A helical minibinder and its variants against RbcX

The starting design was an 83-residue helical minibinder with no well-defined position on its target, the RuBisCO chaperone RbcX from Cyanophyceae. All structures and outcomes here were computed, and none was tested experimentally.

Target sequence: MDLRQIAKDTTKTLISYLTYQAVRTVLAQLSETDPPRAFWLQRFSGKEKIQDGEAYLQALFQEQQDLAFRILTVREHIAEEIADYLPEMLRSTIQQANMEQRRQQLERMTQVSLEPTVSHPEQSGESESLDTESEGG

Starting binder sequence: SIYEEQLEVLVKLHRKLIKERIKGANSKESKEEREAGIKLLEELIDVVDRTIEKGLKTEPDVSKEKIKKDYERNEKLRKKVYN

Predicted structure:
């Protein structure tokens, strides 16, 4: 009997169930405030296996970052509602999973920001484009 | 329904944990290791049990008869462990 593996499998299943509940909550909210996004999320959720909540969120982060953060925030809230009756080990593991999702997304955003960095675009280039206005004649 | 499938996964996990609890009671490990393992399994069973109960109360559009029967079967098995 491998109790460590059993606990890990149980935690993964619980996290995926909490993810599913968070998706339902966000869908209900979007159905009232932004029906096109609710429809999109329903279709996305039919394609992705929500039984693996971490993989579901990773896929969602790549397509709809704001929705993914919103779902993660709701999942964190649901986890806090049940924290009082979670064993300490499970509570800590769920909290670490939530933080890991946020860390991975922050790293993704930082990597993208660093690679295309050619300064800010706004004002430094305009002084040289004055020659293009001489054609107004 | 998609959420029926999620509750079914939890009910199957519930039964698996209870079966592991029964195996742990018959383990030939040291007394201390056996007691620690049983305590962990009981904590996991309790969390999953409460999660199933909340799901059954808060998800009204599911045909819950199969899920309830499977859960009740698990509870009967669980009671044997305590008695």
């Amino acid at each position: 009997m491998d109790l460590r593996q059993i606990a890990k499998d149980t935690t993964k299943t619980l996290i995926s169930y909490l993810t599913y509940q968070a998706v339902r909550t966000v869908l209900a909210q979007l159905s009232e405030t932004d029906p096109p996004r609710a429809f999109w999320l329903q279709r996305f959720s039919g394609k992705e296996k929500i039984q693996d909540g971490e993989a579901y969120l990773q896929a969602l982060f790549q397509e709809q970052q704001d929705l993914a953060f919103r779902i993660l925030t709701v999942r964190e809230h649901i986890a806090e509602e049940i924290a009082d009756y979670l064993p300490e080990m499970l509570r800590s593991t769920i909290q670490q999973a939530n933080m890991e999702q946020r860390r991975q997304q922050l790293e993704r955003m930082t990597q993208v920001s660093l690679e295309p960095t050619v300064s800010h675009p706004e004002q430094s280039g305009e002084s040289e484009s004055l020659d293009t206005e001489s054609e107004g004649g | 329904s998609i959420y029926e499938e999620q509750l079914e996964v939890l009910v199957k996990l519930h039964r698996k944990l209870i079966k592991e609890r029964i195996k742990g009671a018959n383990s030939k490990e040291s007394k201390e290791e056996r007691e620690a393992g049983i305590k962990l399994l009981e904590e996991l069973i309790d969390v999953v049990d409460r999660t199933i109960e909340k799901g059954l109360k808060t998800e009204p559009d599911v045909s819950k008869e199969k899920i309830k029967k499977d859960y009740e079967r698990n509870e009967k098995l669980r009671k044997k462990v305590y008695n």

Each candidate carried replacements in the binder and was compared with its parent, the incumbent, meaning the best design so far.

The first candidate had tryptophan in place of Gln6 in helix 1 and glutamate in place of Leu40 in helix 2, where no contacts could be assigned. It was disfavored by the calculation. Its placement was also uncertain, leaving no structural explanation.

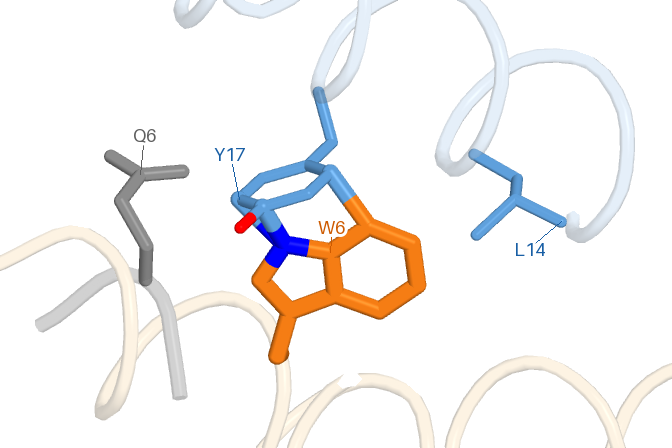
Tryptophan in place of Gln6 near target Leu14 and Tyr17, with the old binder overlaid on the new pose, the old side chain gray, the new orange and target residues blue. Only one of the repeated predictions is pictured each time, with dashes for its possible hydrogen bonds; a bond that most other predictions lack is treated as absent in the text.

Next came proline in place of Leu17 in helix 1 and arginine in place of Lys54 in helix 2, again without known partners. Predicted affinity fell. The binder remained unplaced, and proline may have disrupted its helix.

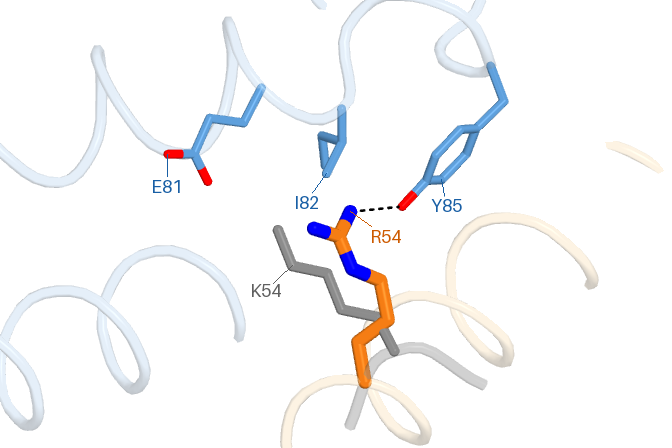
Arginine in place of Lys54, with target Glu81, Ile82 and Tyr85.

Leucine in place of Thr51, a helix 2 residue with no defined contacts, was tried alone. The modelled interaction got stronger, and this candidate became the incumbent. The binder now lay with both helices against the target and Leu51 on target Tyr17. Leucine probably offered that ring more nonpolar surface, and it also suits helices better than threonine.

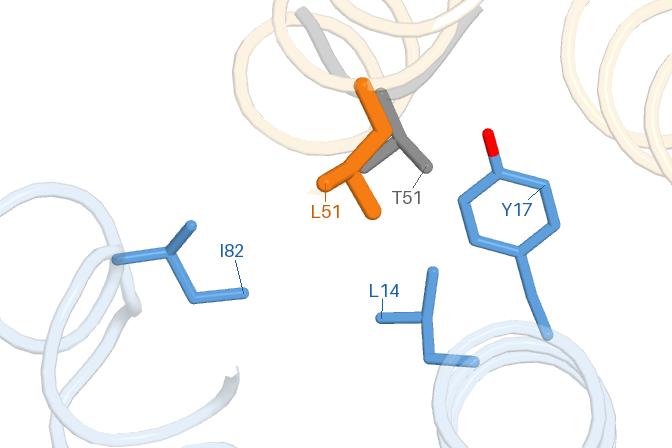
Leucine in place of Thr51, with target Leu14, Tyr17 and Ile82.

Aspartate in place of Glu20, which touched target Ile6, came with alanine in place of Val47, which rested on target Leu86 and Pro87. The predicted loss was large, and the binder had no reliable position. Alanine may have underfilled a hydrophobic contact, though either shortening could have been responsible.

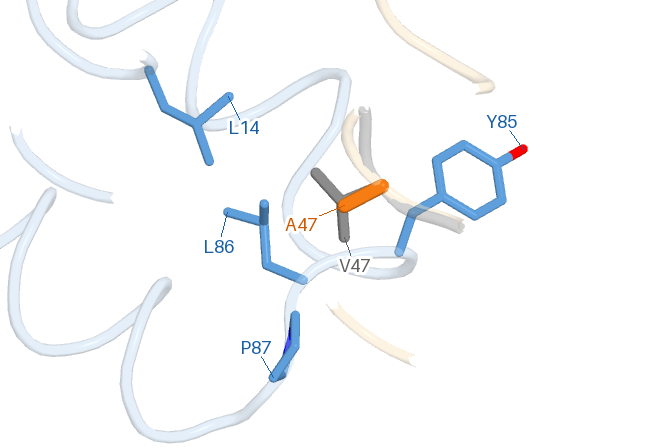
Alanine in place of Val47, overlaid on the earlier pose, with target Leu14, Tyr85, Leu86 and Pro87.

Another candidate had isoleucine in place of Tyr3 and phenylalanine in place of Gln6. Tyr3 had met target Tyr20 and Arg24, with a backbone hydrogen bond to the former, and Gln6 had touched target Tyr17, Tyr20 and Ile50. The calculation strongly disfavored the pair. No clear arrangement survived, perhaps because the new shapes fitted poorly around the target tyrosines.

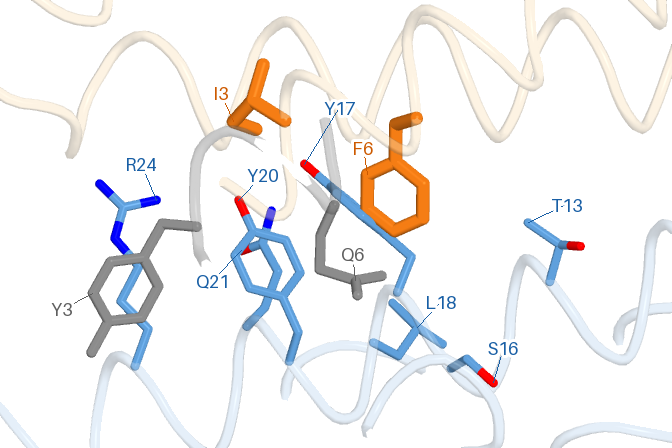
Isoleucine and phenylalanine in place of Tyr3 and Gln6, overlaid on the earlier pose, with target Tyr17, Tyr20 and Arg24.

Threonine in place of Val9, which grazed target Thr13 and Gln51, accompanied leucine in place of Gly24, which had no consistent partner. Predicted affinity rose sharply, and both were carried forward. Thr9 only brushed target Thr13, and Leu24 target Leu3, too little to explain the gain. Replacing flexible glycine may have steadied helix 1.

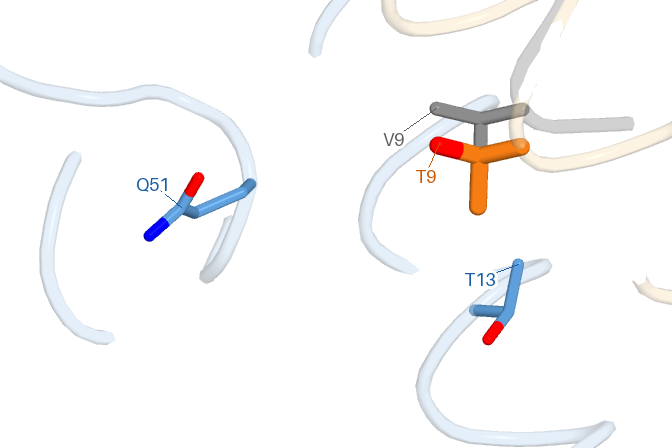
Threonine in place of Val9, with target Thr13 and Gln51.

Helix 2 then received tyrosine in place of Glu43 and tryptophan in place of Arg50, which had lain against target Pro87 and Tyr85 respectively. The modelled interaction got weaker. Tyr43 hydrogen-bonded to the backbone of target Pro87 and reached target Met89, while Trp50 added target Ile82. However, binder Leu44 lost target Leu90, suggesting that the larger rings disturbed neighboring packing.

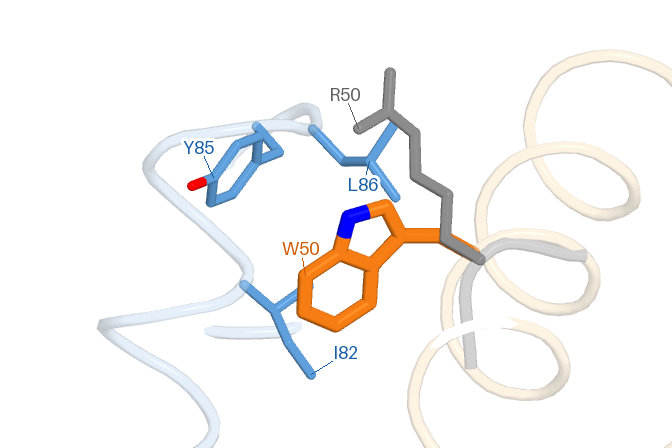
Tryptophan in place of Arg50, with target Ile82, Tyr85 and Leu86.

Phenylalanine was put in place of both Leu10, which leaned on target Tyr17, and Glu20, which met target Met1 and Ile6. This was predicted to be very damaging. The binder's position became uncertain, possibly because a rigid ring crowded one of these sites.

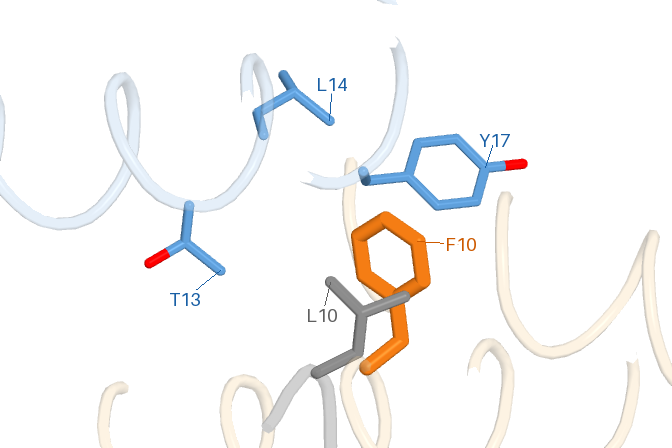
Phenylalanine in place of Leu10, with target Thr13, Leu14 and Tyr17.

Leucine in place of Tyr3, beside target Tyr20, was paired with glutamate in place of Arg50, beside target Tyr85. Predicted affinity fell steeply. Both kept their partners and Leu3 made a backbone hydrogen bond to target Tyr20, but binder Leu44 lost target Ala7. These modest shifts did not readily explain the size of the loss.

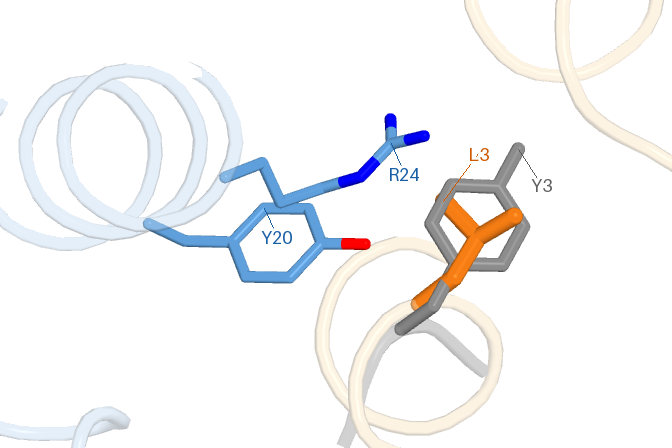
Leucine in place of Tyr3, with target Tyr20 and Arg24.

The next candidate carried valine in place of Ile2, which touched target Tyr20, and aspartate in place of Leu41, which touched target Leu3. A large predicted loss followed, with no dependable placement. Setting a charge against a hydrophobic partner seemed the likelier cause, though it was not isolated.

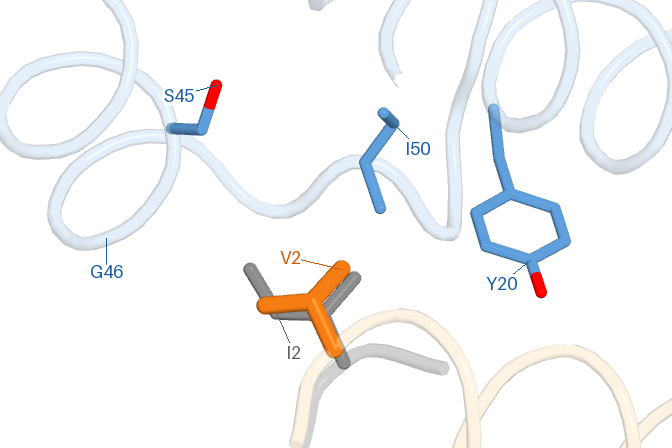
Valine in place of Ile2, with target Tyr20, Ser45, Gly46 and Ile50.

Phenylalanine in place of Gln6 returned, now with tyrosine in place of Leu17. Gln6 had contacted target Tyr17 and Tyr20, while Leu17 had skimmed target Ile6 and Thr10. The modelled interaction got much weaker, and the binder no longer settled. Both candidates with Phe6 fared alike, casting suspicion on that ring without proving it responsible.

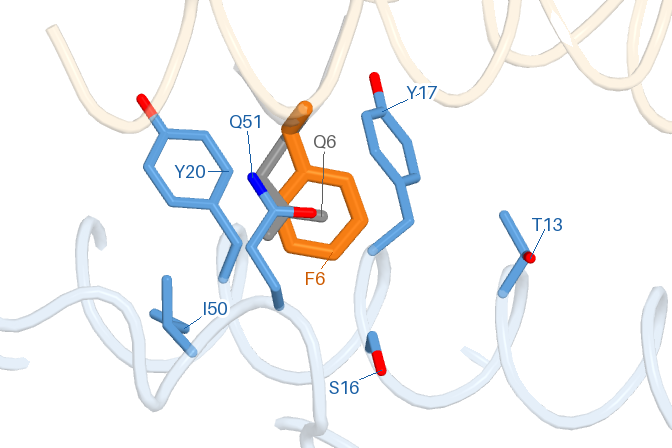
Phenylalanine in place of Gln6, with target Tyr17, Tyr20 and Ile50.

Valine in place of Leu10, on target Tyr17, was combined with leucine in place of Val48, which lightly touched target Thr10 and Leu14. The combination was heavily disfavored and could not be placed reliably. Valine may have fallen short of the tyrosine, or Leu48 may have needed too much room.

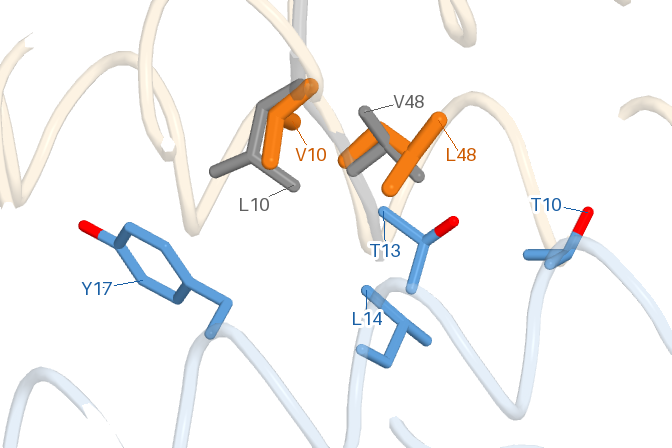
Valine and leucine in place of Leu10 and Val48, overlaid on the earlier pose, with target Thr10, Thr13, Leu14 and Tyr17.

A single replacement put leucine in place of Val47, against target Leu86 and Pro87. Predicted affinity dropped sharply, and the defined arrangement disappeared. Since both side chains are hydrophobic, shape probably mattered, and the earlier alanine candidate was also consistent with a site sized for valine.

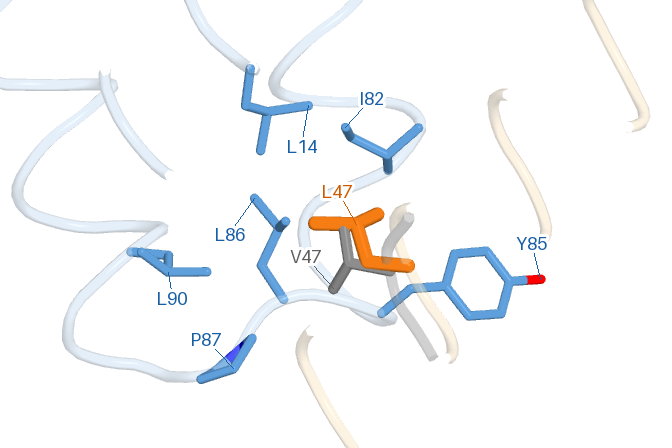
Leucine in place of Val47, with target Leu14, Tyr85, Leu86 and Pro87.

Isoleucine in place of Leu41, on target Leu3, came with tryptophan in place of Glu59, a loop residue salt-bridged to target Arg24. The result was a large predicted loss and an unresolved position. Tryptophan could not preserve the charge pair, although isoleucine's different branching may also have mattered.

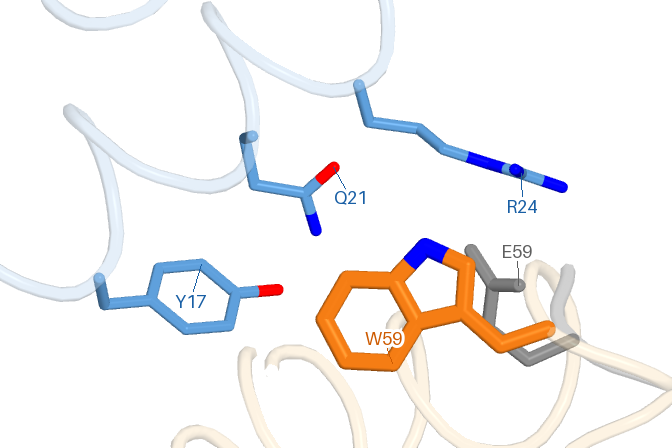
Tryptophan in place of Glu59, with target Tyr17, Gln21 and Arg24.

Methionine in place of Ile2 altered a contact with target Tyr20. It was predicted to be tolerated, with little change, and the incumbent stayed. Met2 kept that partner and reached target Ser45 and Ile50, but its flexibility may have offset the added contact.

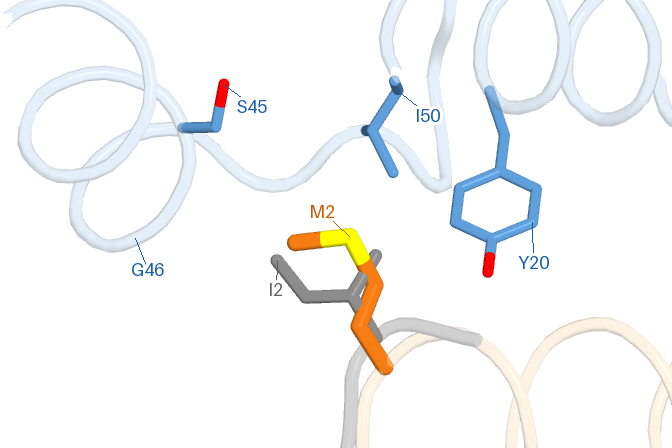
Methionine in place of Ile2, with target Tyr20, Ser45, Gly46 and Ile50.

Asparagine in place of Glu5, which had no regular partner, joined serine in place of Glu20, which lay on target Met1 and Ile6. The calculation favored this candidate, making it the incumbent. Asn5 grazed target Gln51, and Ser20 retained only target Met1. Binder Leu7 now met target Tyr17, while binder Glu59 traded its salt bridge for hydrogen bonds to target Tyr17 and Tyr20. Removing the two glutamates may have let the binder reseat, but neither replacement could be credited alone.

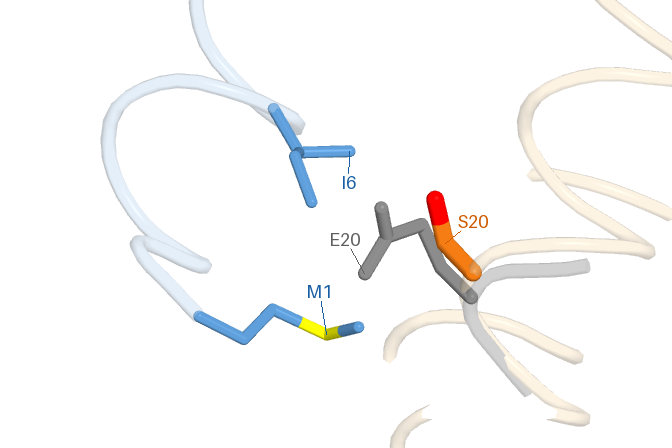
Serine in place of Glu20, with target Met1 and Ile6.

Lysine in place of Leu17, which brushed target Ile6 and Thr10, was tried with glutamate in place of Ser20, which touched target Met1. Predicted affinity fell a long way. Both new residues met target Ile6, Lys17 hydrogen-bonded to target Thr10, and binder Glu59 regained its salt bridge. Yet binder Leu41 and Leu44 lost target Leu3 and Ala7 respectively, so lost hydrophobic packing may have outweighed the polar gains.

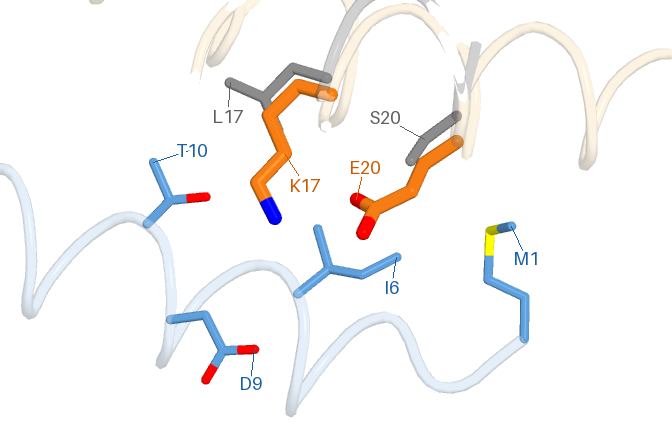
Lysine and glutamate in place of Leu17 and Ser20, with target Met1, Ile6, Asp9 and Thr10.

Glutamate in place of Tyr3, on target Tyr20 and Arg24, accompanied tyrosine in place of Gln6, on target Tyr17 and Tyr20. The modelled interaction weakened. Glu3 made a backbone hydrogen bond to target Tyr20 and a salt bridge to target Arg24, and Tyr6 hydrogen-bonded to the target backbone at Ser16 and Ile50. The cost may have lain elsewhere: binder Leu7 left target Tyr17, and binder Glu59 exchanged its tyrosine hydrogen bonds for the salt bridge to target Arg24.

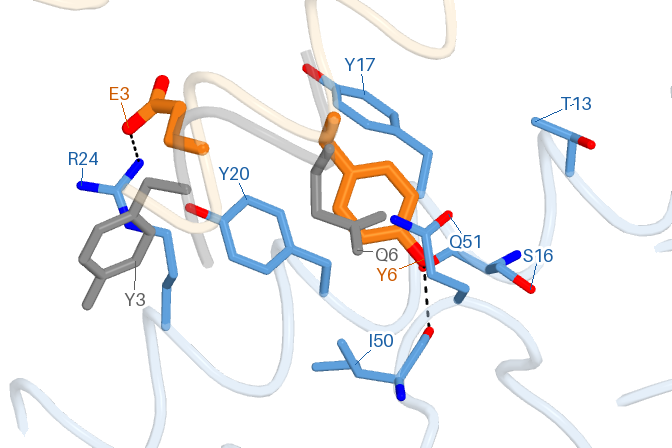
Glutamate and tyrosine in place of Tyr3 and Gln6, with target Ser16, Tyr17, Tyr20, Arg24 and Ile50.

The best design overall carried Asn5, Thr9, Ser20, Leu24 and Leu51, with a well-defined computed interface and a large predicted gain over the start.

Final binder sequence: SIYENQLETLVKLHRKLIKSRIKLANSKESKEEREAGIKLLEELIDVVDRLIEKGLKTEPDVSKEKIKKDYERNEKLRKKVYN

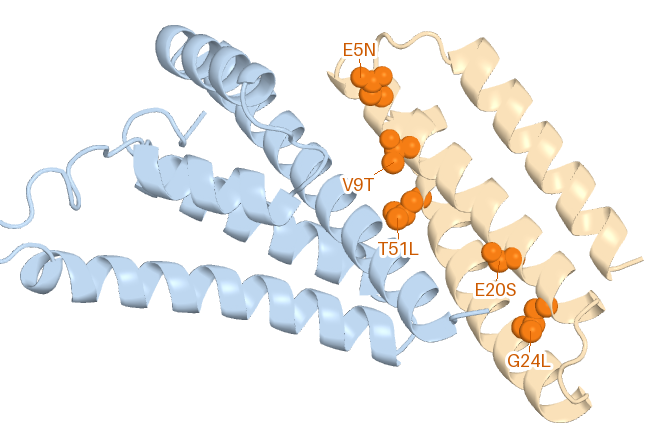
The final complex, with the target pale blue, the binder pale orange and side chains that differ from the start as orange spheres.

Against RbcX, the predictions favored closely fitted aliphatic side chains. Binder Leu7, Leu10 and Leu51 gathered around target Tyr17, and binder Val47 fitted against target Leu14, Tyr85, Leu86 and Pro87. Binder Leu41 covered target Leu3, and binder Leu44 met target Ala7, Thr10 and Leu90. The evidence was clearest for leucine at 51 and valine at 47, where single replacements isolated the effects.

Around this core, the favored binder kept Tyr3 and Gln6 on target Tyr20, Arg50 on target Tyr85, Lys54 paired with target Glu81, and Glu59 hydrogen-bonded to target Tyr17, Tyr20 and Gln21. Small Ser20 and hydrophobic Leu24 lay against target Met1, while position 2 accepted isoleucine or methionine. The predictions argued against leucine at 47 and, less certainly because replacements came in pairs, against aromatic rings at 6, resizing Leu10, acidic residues at 41 or 50, and giving up Tyr3 or Glu59. Extra contacts brought no predicted gain when existing leucine packing was lost.